# Minibinder variants against a Lewinellaceae DUF6794 domain-containing protein

Target sequence: MKKYTTLLSLAMLMATGLSAQQLGKPAETESEFDKAYAWRIRQENLDGVYIPKDLTEAFLELNRLTEKSSREKYRNAPEEEATHRLFFSLGRWITTNWSFYEGSRLSEFLRKLGLHHPDDMALFIMITWHRSLNQSPLEVKNLVDSLEAKRKEELKEYLERGTLLKEETRPKEKNQRERE

Starting binder sequence: QNHKDYFDVKMEKKFLMGALPMYSPSLQEAFKEFFKNSSEEEIQELFDKLGKEDYSEEELEELLK

This is the structural model for those sequences.
């Protein structure tokens, strides 16, 4: 009774981009993949790196890893600008060091909040960290919903582009049906 | 207010260097070489560009030349 688990695991790999192109094969079997994931999400340490268990510990670890002067510059910048600029450094660091593609107890915590893509998980941590440093409400549910909605819209646009390349169908006239 | 002063290039470099495994081997070497040979101003300009636009790995390699 594990067939749906295999499909979910494969879909998650595809959604994260890890299955990209050149994966020869994920795990040997569906059951082996599920066992490896279950083990990973229970570990306090992966590959010599401490894995925060939740958002509070993630903030404490980020505070520990950064100098106060650096955090002050980050918190004083506008949220969208600061998080966008740091995504390719801090965001990528969070993703790789906390094993968001392979799975970890932190990525599982974030999945249970409703996040599925590693990039969204990293961005969520960066945004909520910025808010915590500014003593602003984190607004967790609203933020998760916003990130997931944006991901869905980007996927929809990607699929519509593929449809245009495959079909002679002209793009739908964007303003005719939207009135206003 | 002082938007130019709110980014910490040292922090950005530190985290990017720790994130190198996310990138292809050729891009990893390109980052290492760039940080070794570049002035603080050149490093600042790189991060400013990364904050403004989305880049593919091929485009990133071109930026680092």
């Amino acid at each position: 009774m594990k067939k749906y688990t295999t499909l979910l695991s494969l879909a998650m790999l595809m959604a994260t981009g890890l299955s990209a192109q050149q994966l020869g094969k994920p795990a040997e079997t569906e059951s082996e993949f599920d066992k490896a994931y279950a083990w990973r999400i229970r570990q306090e340490n992966l590959d010599g790196v401490y894995i925060p268990k939740d958002l509070t510990e993630a903030f404490l670890e980020l505070n520990r890893l950064t100098e106060k002067s650096s955090r002050e510059k980050y918190r004083n910048a506008p949220e969208e600008e600061a998080t966008h600029r740091l995504f390719f450094s801090l965001g990528r660091w969070i993703t790789t060091n906390w094993s968001f593609y392979e799975g970890s107890r932190l990525s599982e915590f974030l999945r249970k909040l409703g996040l599925h893509h590693p990039d969204d998980m990293a961005l969520f941590i960066m945004i909520t960290w910025h808010r915590s440093l500014n003593q602003s409400p984190l607004e967790v549910k609203n933020l998760v919903d916003s990130l997931e909605a944006k991901r869905k819209e980007e996927l929809k646009e990607y699929l519509e582009r593929g449809t245009l390349l495959k079909e002679e169908t002209r793009p739908k006239e964007k303003n005719q049906r939207e009135r206003e | 207010q002082n938007h130019k002063d709110y980014f910490d290039v040292k922090m950005e470099k530190k985290f990017l260097m720790g994130a190198l495994p996310m990138y292809s081997p050729s891009l990893q070497e390109a980052f290492k070489e760039f940080f070794k040979n570049s002035s603080e101003e050149e490093i600042q300009e790189l991060f400013d560009k990364l904050g403004k636009e989305d880049y593919s790995e091929e485009e990133l390699e071109e930026l680092l030349k």

All structures and binding outcomes below were predicted by computation, and none was measured.

## Helix 1 and the surrounding loops

The first variant, E53D, shortened a binder loop residue that only grazed the target's His84 and Phe88. When it was modeled, the complex was essentially unaffected, and the starting design remained the current lead. Asp53 still grazed His84, so probably little was at stake here.

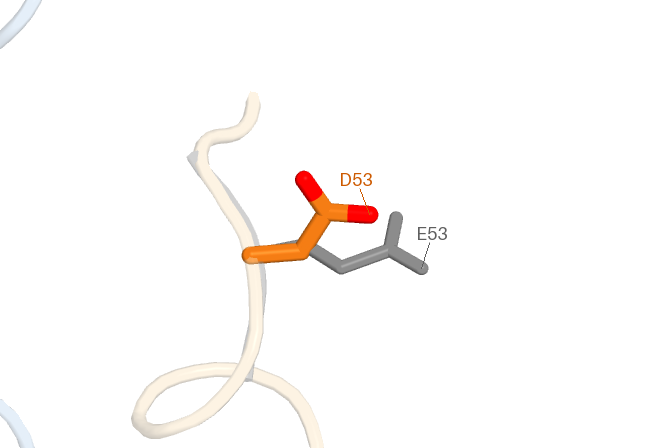
E53D, with no target residue near enough to draw; close-ups show old side chains in gray, new ones in orange and target residues in blue. Each close-up shows one of several predicted models, with close polar atoms joined by dashes; the text follows the consensus of the predictions, so the two can differ.

In D8V+A19G, the binder gave up Asp8, which hydrogen-bonded to the target's Ser70, and Ala19, which lay against its Arg92 and Trp93. The predicted effect on binding was strongly negative. No reliable pose emerged. Valine cannot make that side-chain hydrogen bond, and glycine removes a packing methyl group and tends to loosen helices, so either replacement could have been responsible.

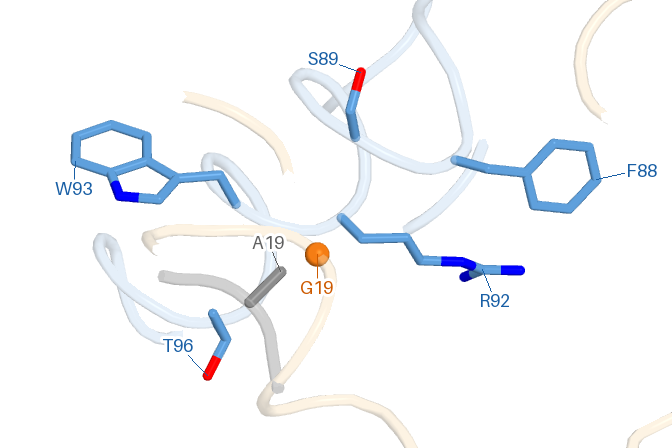
A19G overlaid on the earlier pose, near target Phe88, Ser89, Arg92, Trp93 and Thr96.

M11F replaced a helix 1 methionine resting on the target's Thr66 and Ser70. Upon this replacement, the complex was predicted to form about as readily, and the lead stood. The ring kept both contacts and also reached the target's Leu86 and Trp129, suggesting room for a larger hydrophobic group but no need for one.

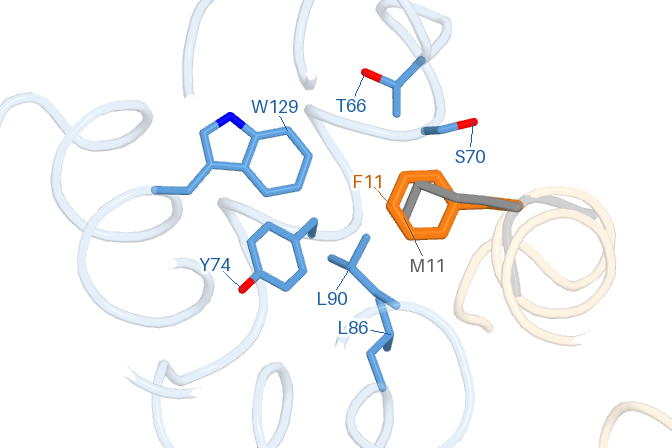
M11F among target Thr66, Ser70, Tyr74, Leu86, Leu90 and Trp129.

F15N changed the helix 1 residue that packed against the target's Thr66, Ser89, Leu90 and Trp93. When it was modeled, the complex was greatly destabilized. Asn15 lost Thr66, and the binder's Tyr6, Met11 and Glu12 also lost some packing. A small polar amide was probably a poor substitute for a ring covering leucine and tryptophan.

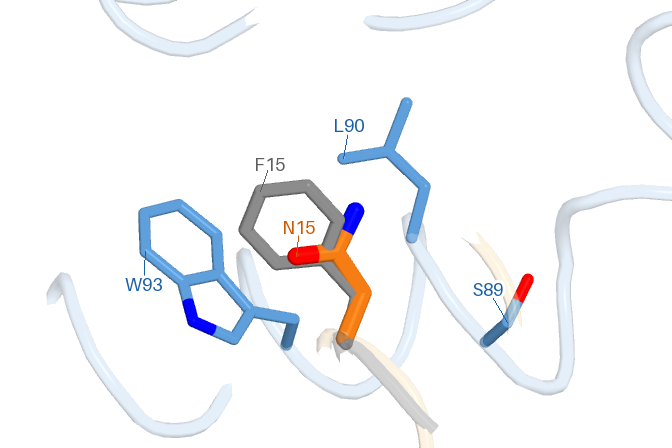
F15N beside target Ser89, Leu90 and Trp93.

G18L+G51V added side chains to binder glycines whose backbones hydrogen-bonded to the target, Gly18 to Asn97 and Gly51 to His84. The computed effect on binding was negative. Leu18 now met the target's Trp93, and Val51 its His84 and Arg85, but both hydrogen bonds disappeared. Added bulk may have obstructed the backbone's close approach at either site.

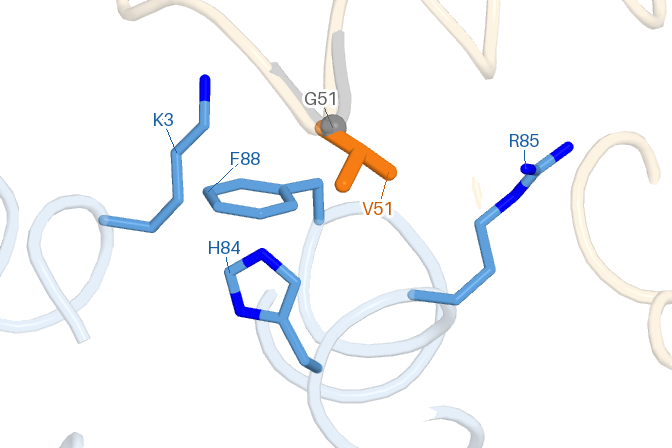
G51V near target Lys3, His84, Arg85 and Phe88.

D5W altered a binder loop residue in only glancing contact with the target's Lys73. Upon this replacement, the modeled complex formed about as readily. The pose shifted, and the binder's Tyr6 gained a backbone hydrogen bond to the target's Tyr74 while Phe7 lost packing. Trp5 itself merely brushed Lys73, apparently finding no surface to cover. The starting design stayed in the lead.

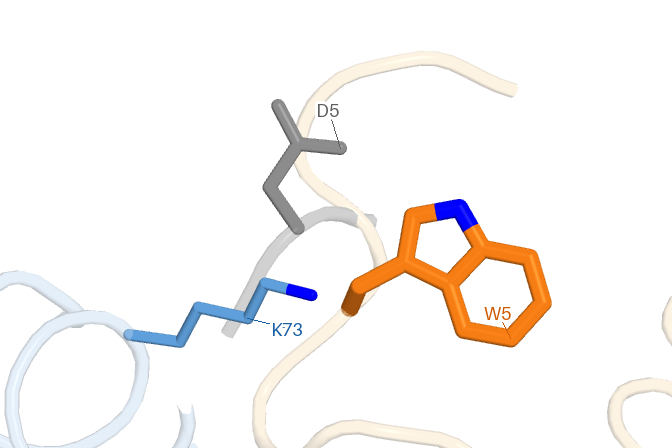
D5W beside target Lys73.

## Contacts along the target's Glu81 to Thr96 stretch

E12N+Y23L replaced the binder's Glu12, which formed a salt bridge with the target's Arg85 and packed on Leu86, and Tyr23, which hydrogen-bonded to the backbone of the target's Phe88. When the pair was modeled, the complex was severely destabilized. No pose could be trusted. Losing the charge, the aromatic side chain or both may have been the cause.

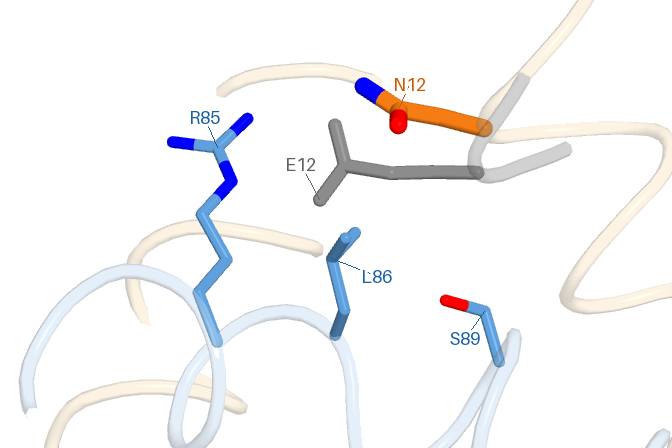
E12N overlaid on the earlier pose, near target Arg85, Leu86 and Ser89.

Y6F+M11F removed the hydroxyl from the binder's Tyr6, which lay on the target's Ala77, Pro78 and Glu81, and again replaced Met11 over Thr66 and Ser70. The predicted effect on binding was negative. Phe6 lost Pro78, Phe11 added Leu86, and the binder's Phe7 came away from Glu81. Since M11F alone had been neutral, Y6F or the combination was the likely cause.

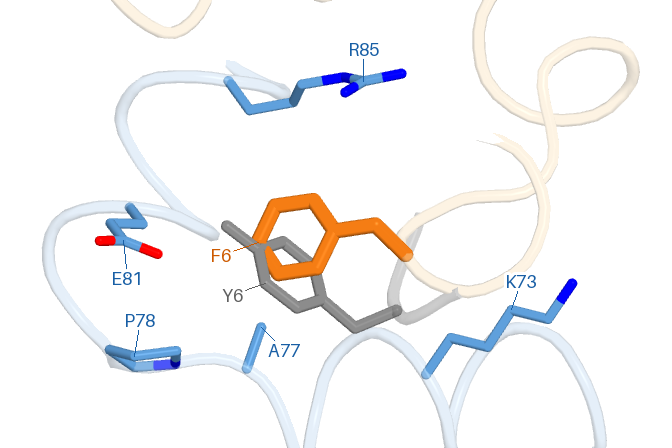
Y6F near target Lys73, Ala77, Pro78, Glu81 and Arg85.

M22Q changed a helix 1 methionine that packed against the target's Arg92, Thr95, Thr96 and Tyr101. Upon this replacement, the complex was predicted to form more readily, and the variant became the current lead. Gln22 still lay against Arg92 and now hydrogen-bonded to its backbone and to Thr96. An amide of similar length probably suited this polar patch better than a thioether, even though the binder's Tyr23 lost its hydrogen bond.

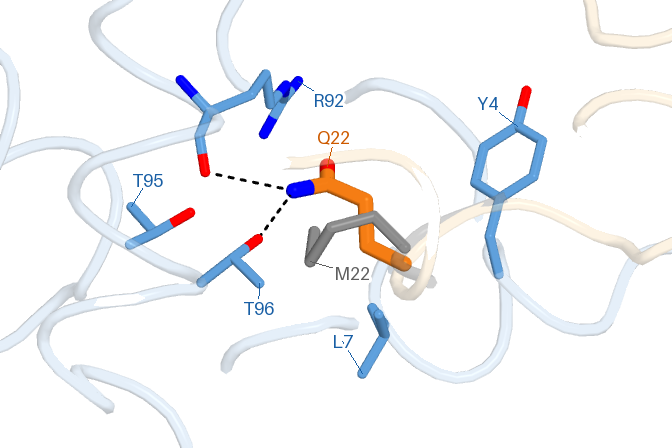
M22Q near target Tyr4, Leu7, Arg92, Thr95 and Thr96.

## The ends and middle of helix 1

With Gln22 carried forward, Y6D+G18N replaced the binder's Tyr6, now resting on the target's Ala77, and Gly18, the backbone partner of its Asn97. When this was modeled, the complex was about as stable, and the lead was retained. In a shifted pose, Asp6 only skimmed the target's Lys73 and Asn18 its Trp93. The target's Arg85 lost its salt bridge to binder Asp48 but gained a hydrogen bond from Gln44 and packing from Phe47, which may have compensated. Neither Tyr6 nor Gly18 appeared indispensable.

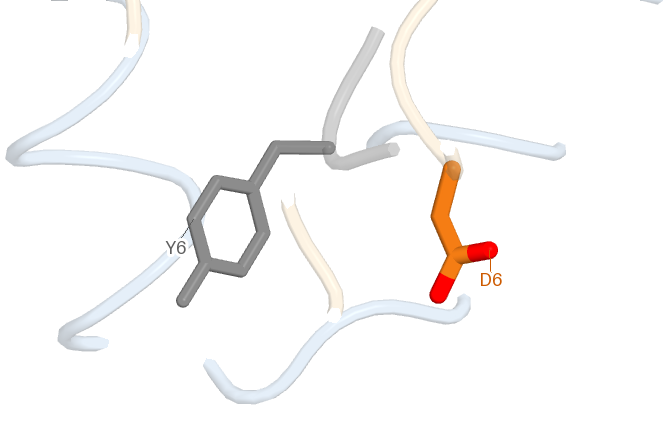
Y6D, with no target residue close enough to be shown.

F15M+Y23R exchanged aromatic binder residues: Phe15, set against the target's Leu65, Thr66, Ser89, Leu90 and Trp93, and Tyr23, now packed on its Phe88. The expected effect on binding was negative. The pose moved, Met15 kept only Leu90 and Trp93, Arg23 found no stable partner, and Gln22 lost hold of the target's Arg92. Flexible chains likely covered these surfaces less well than rings, although the replacements were not tested separately.

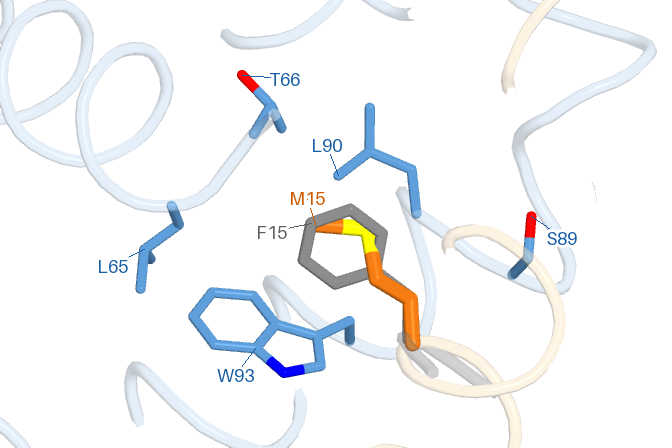
F15M among target Leu65, Thr66, Ser89, Leu90 and Trp93.

K4Q neutralized a binder loop lysine that had no lasting contact with the target. Upon this replacement, the complex was computed to form about as readily, and it was not kept. Gln4 likewise found no partner, which probably explained the indifference.

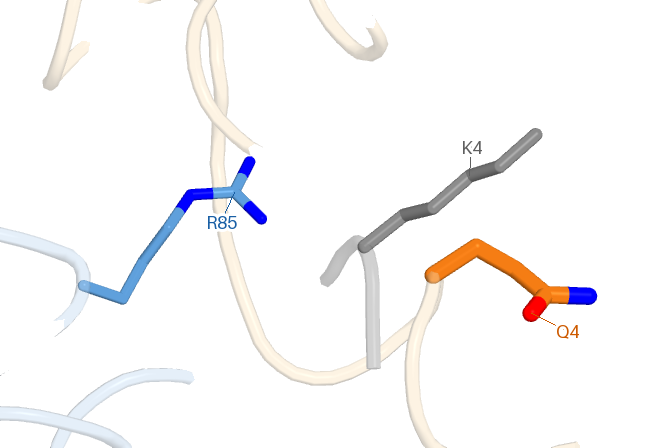
K4Q with target Arg85.

E12Q took the charge from the binder's Glu12, which paired with the target's Arg85 and lay against Leu86. When it was modeled, the complex was destabilized. Gln12 touched the target's Leu86 and Ser89 but no longer Arg85. Because glutamine is nearly the same size, the missing salt bridge was the likely reason, consistent with the earlier result for E12N+Y23L.

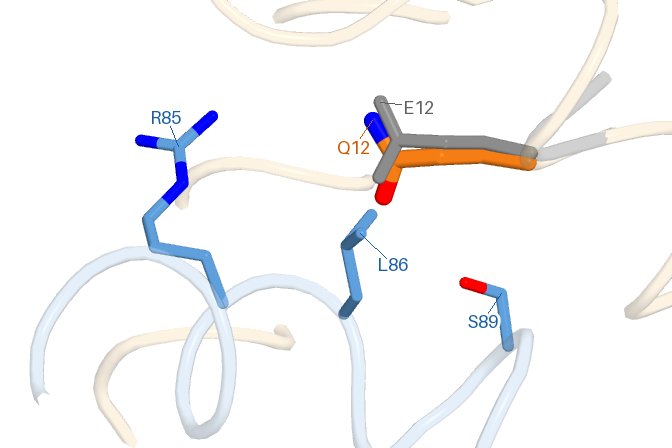
E12Q beside target Arg85, Leu86 and Ser89.

## Around the target's Phe88

S56K+L60I changed the binder's Ser56, a loop residue without a steady target contact, and Leu60, which reached from helix 4 to the target's Phe88. The predicted effect on binding was neutral, so the lead was unchanged. Lys56 stayed free and Ile60 still packed on Phe88, suggesting that either branched side chain could serve. The pose shifted, and Gln22 lost its hydrogen bond to the target's Arg92 backbone.

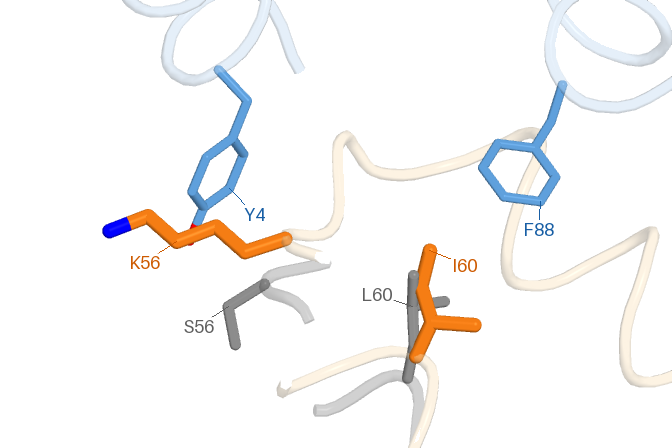
S56K+L60I, with target Tyr4 and Phe88.

Y23F+E61K removed the hydroxyl from the binder's Tyr23, which packed on the target's Phe88, and reversed the charge of Glu61, a helix 4 residue with no persistent target contact. Upon these replacements, the complex was predicted to form more readily, and the variant became the current lead. The pose shifted, with Phe23 still on Phe88 and Lys61 still unpartnered. The hydroxyl may have become dispensable after M22Q, but the contacts did not explain the gain or show which replacement produced it.

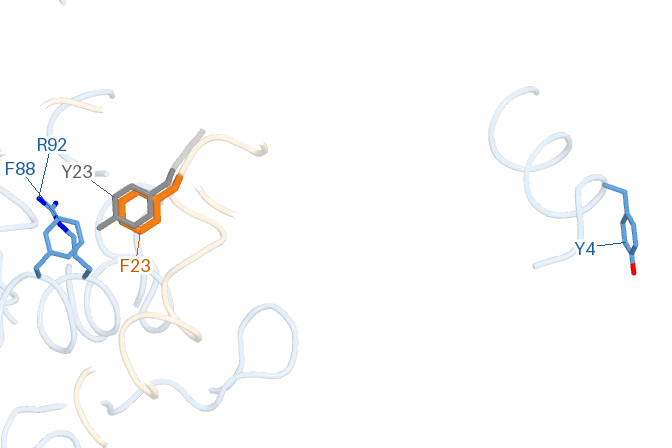
Y23F near target Tyr4, Phe88 and Arg92.

## What the target wants from a binder

The best design overall was M22Q+Y23F+E61K, with a confidently modeled interface and better predicted binding than the start.

Its sequence: QNHKDYFDVKMEKKFLMGALPQFSPSLQEAFKEFFKNSSEEEIQELFDKLGKEDYSEEELKELLK

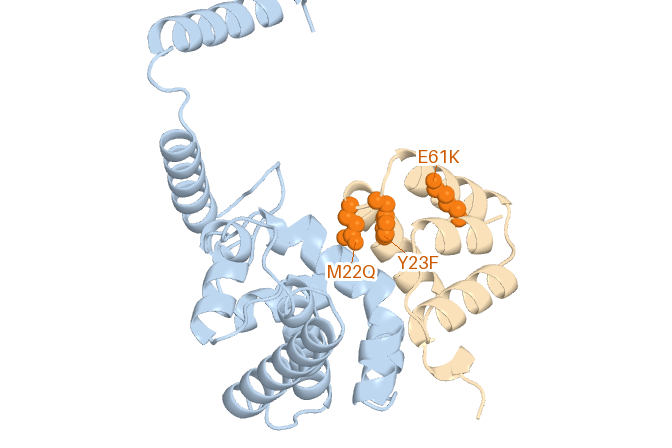
The whole final complex, with the target in pale blue, the binder in pale orange and side chains that differ from the start as orange spheres.

Binder helix 1 carried much of the interface. The predictions most clearly favored a large hydrophobic ring at position 15 against the target's Leu90 and Trp93, a negative charge at 12 facing its Arg85, and glutamine at 22 to hydrogen-bond with its Thr96 and Arg92 backbone. In the final model, the target's Phe88 was surrounded by the binder's hydrophobic Leu16, Phe23, Phe31, Leu50 and Leu60.

Evidence from paired replacements more tentatively favored an aromatic residue at binder position 23, a hydrogen-bonding Asp8, a small Ala19 and an unobstructed backbone at Gly51. Position 11 accepted methionine or, as a lone change, phenylalanine, while replacements at 4, 5 and 53 made little difference. The predictions argued against a small polar residue at 15, a neutral amide at 12, and adding hydrophobic bulk at both 18 and 51.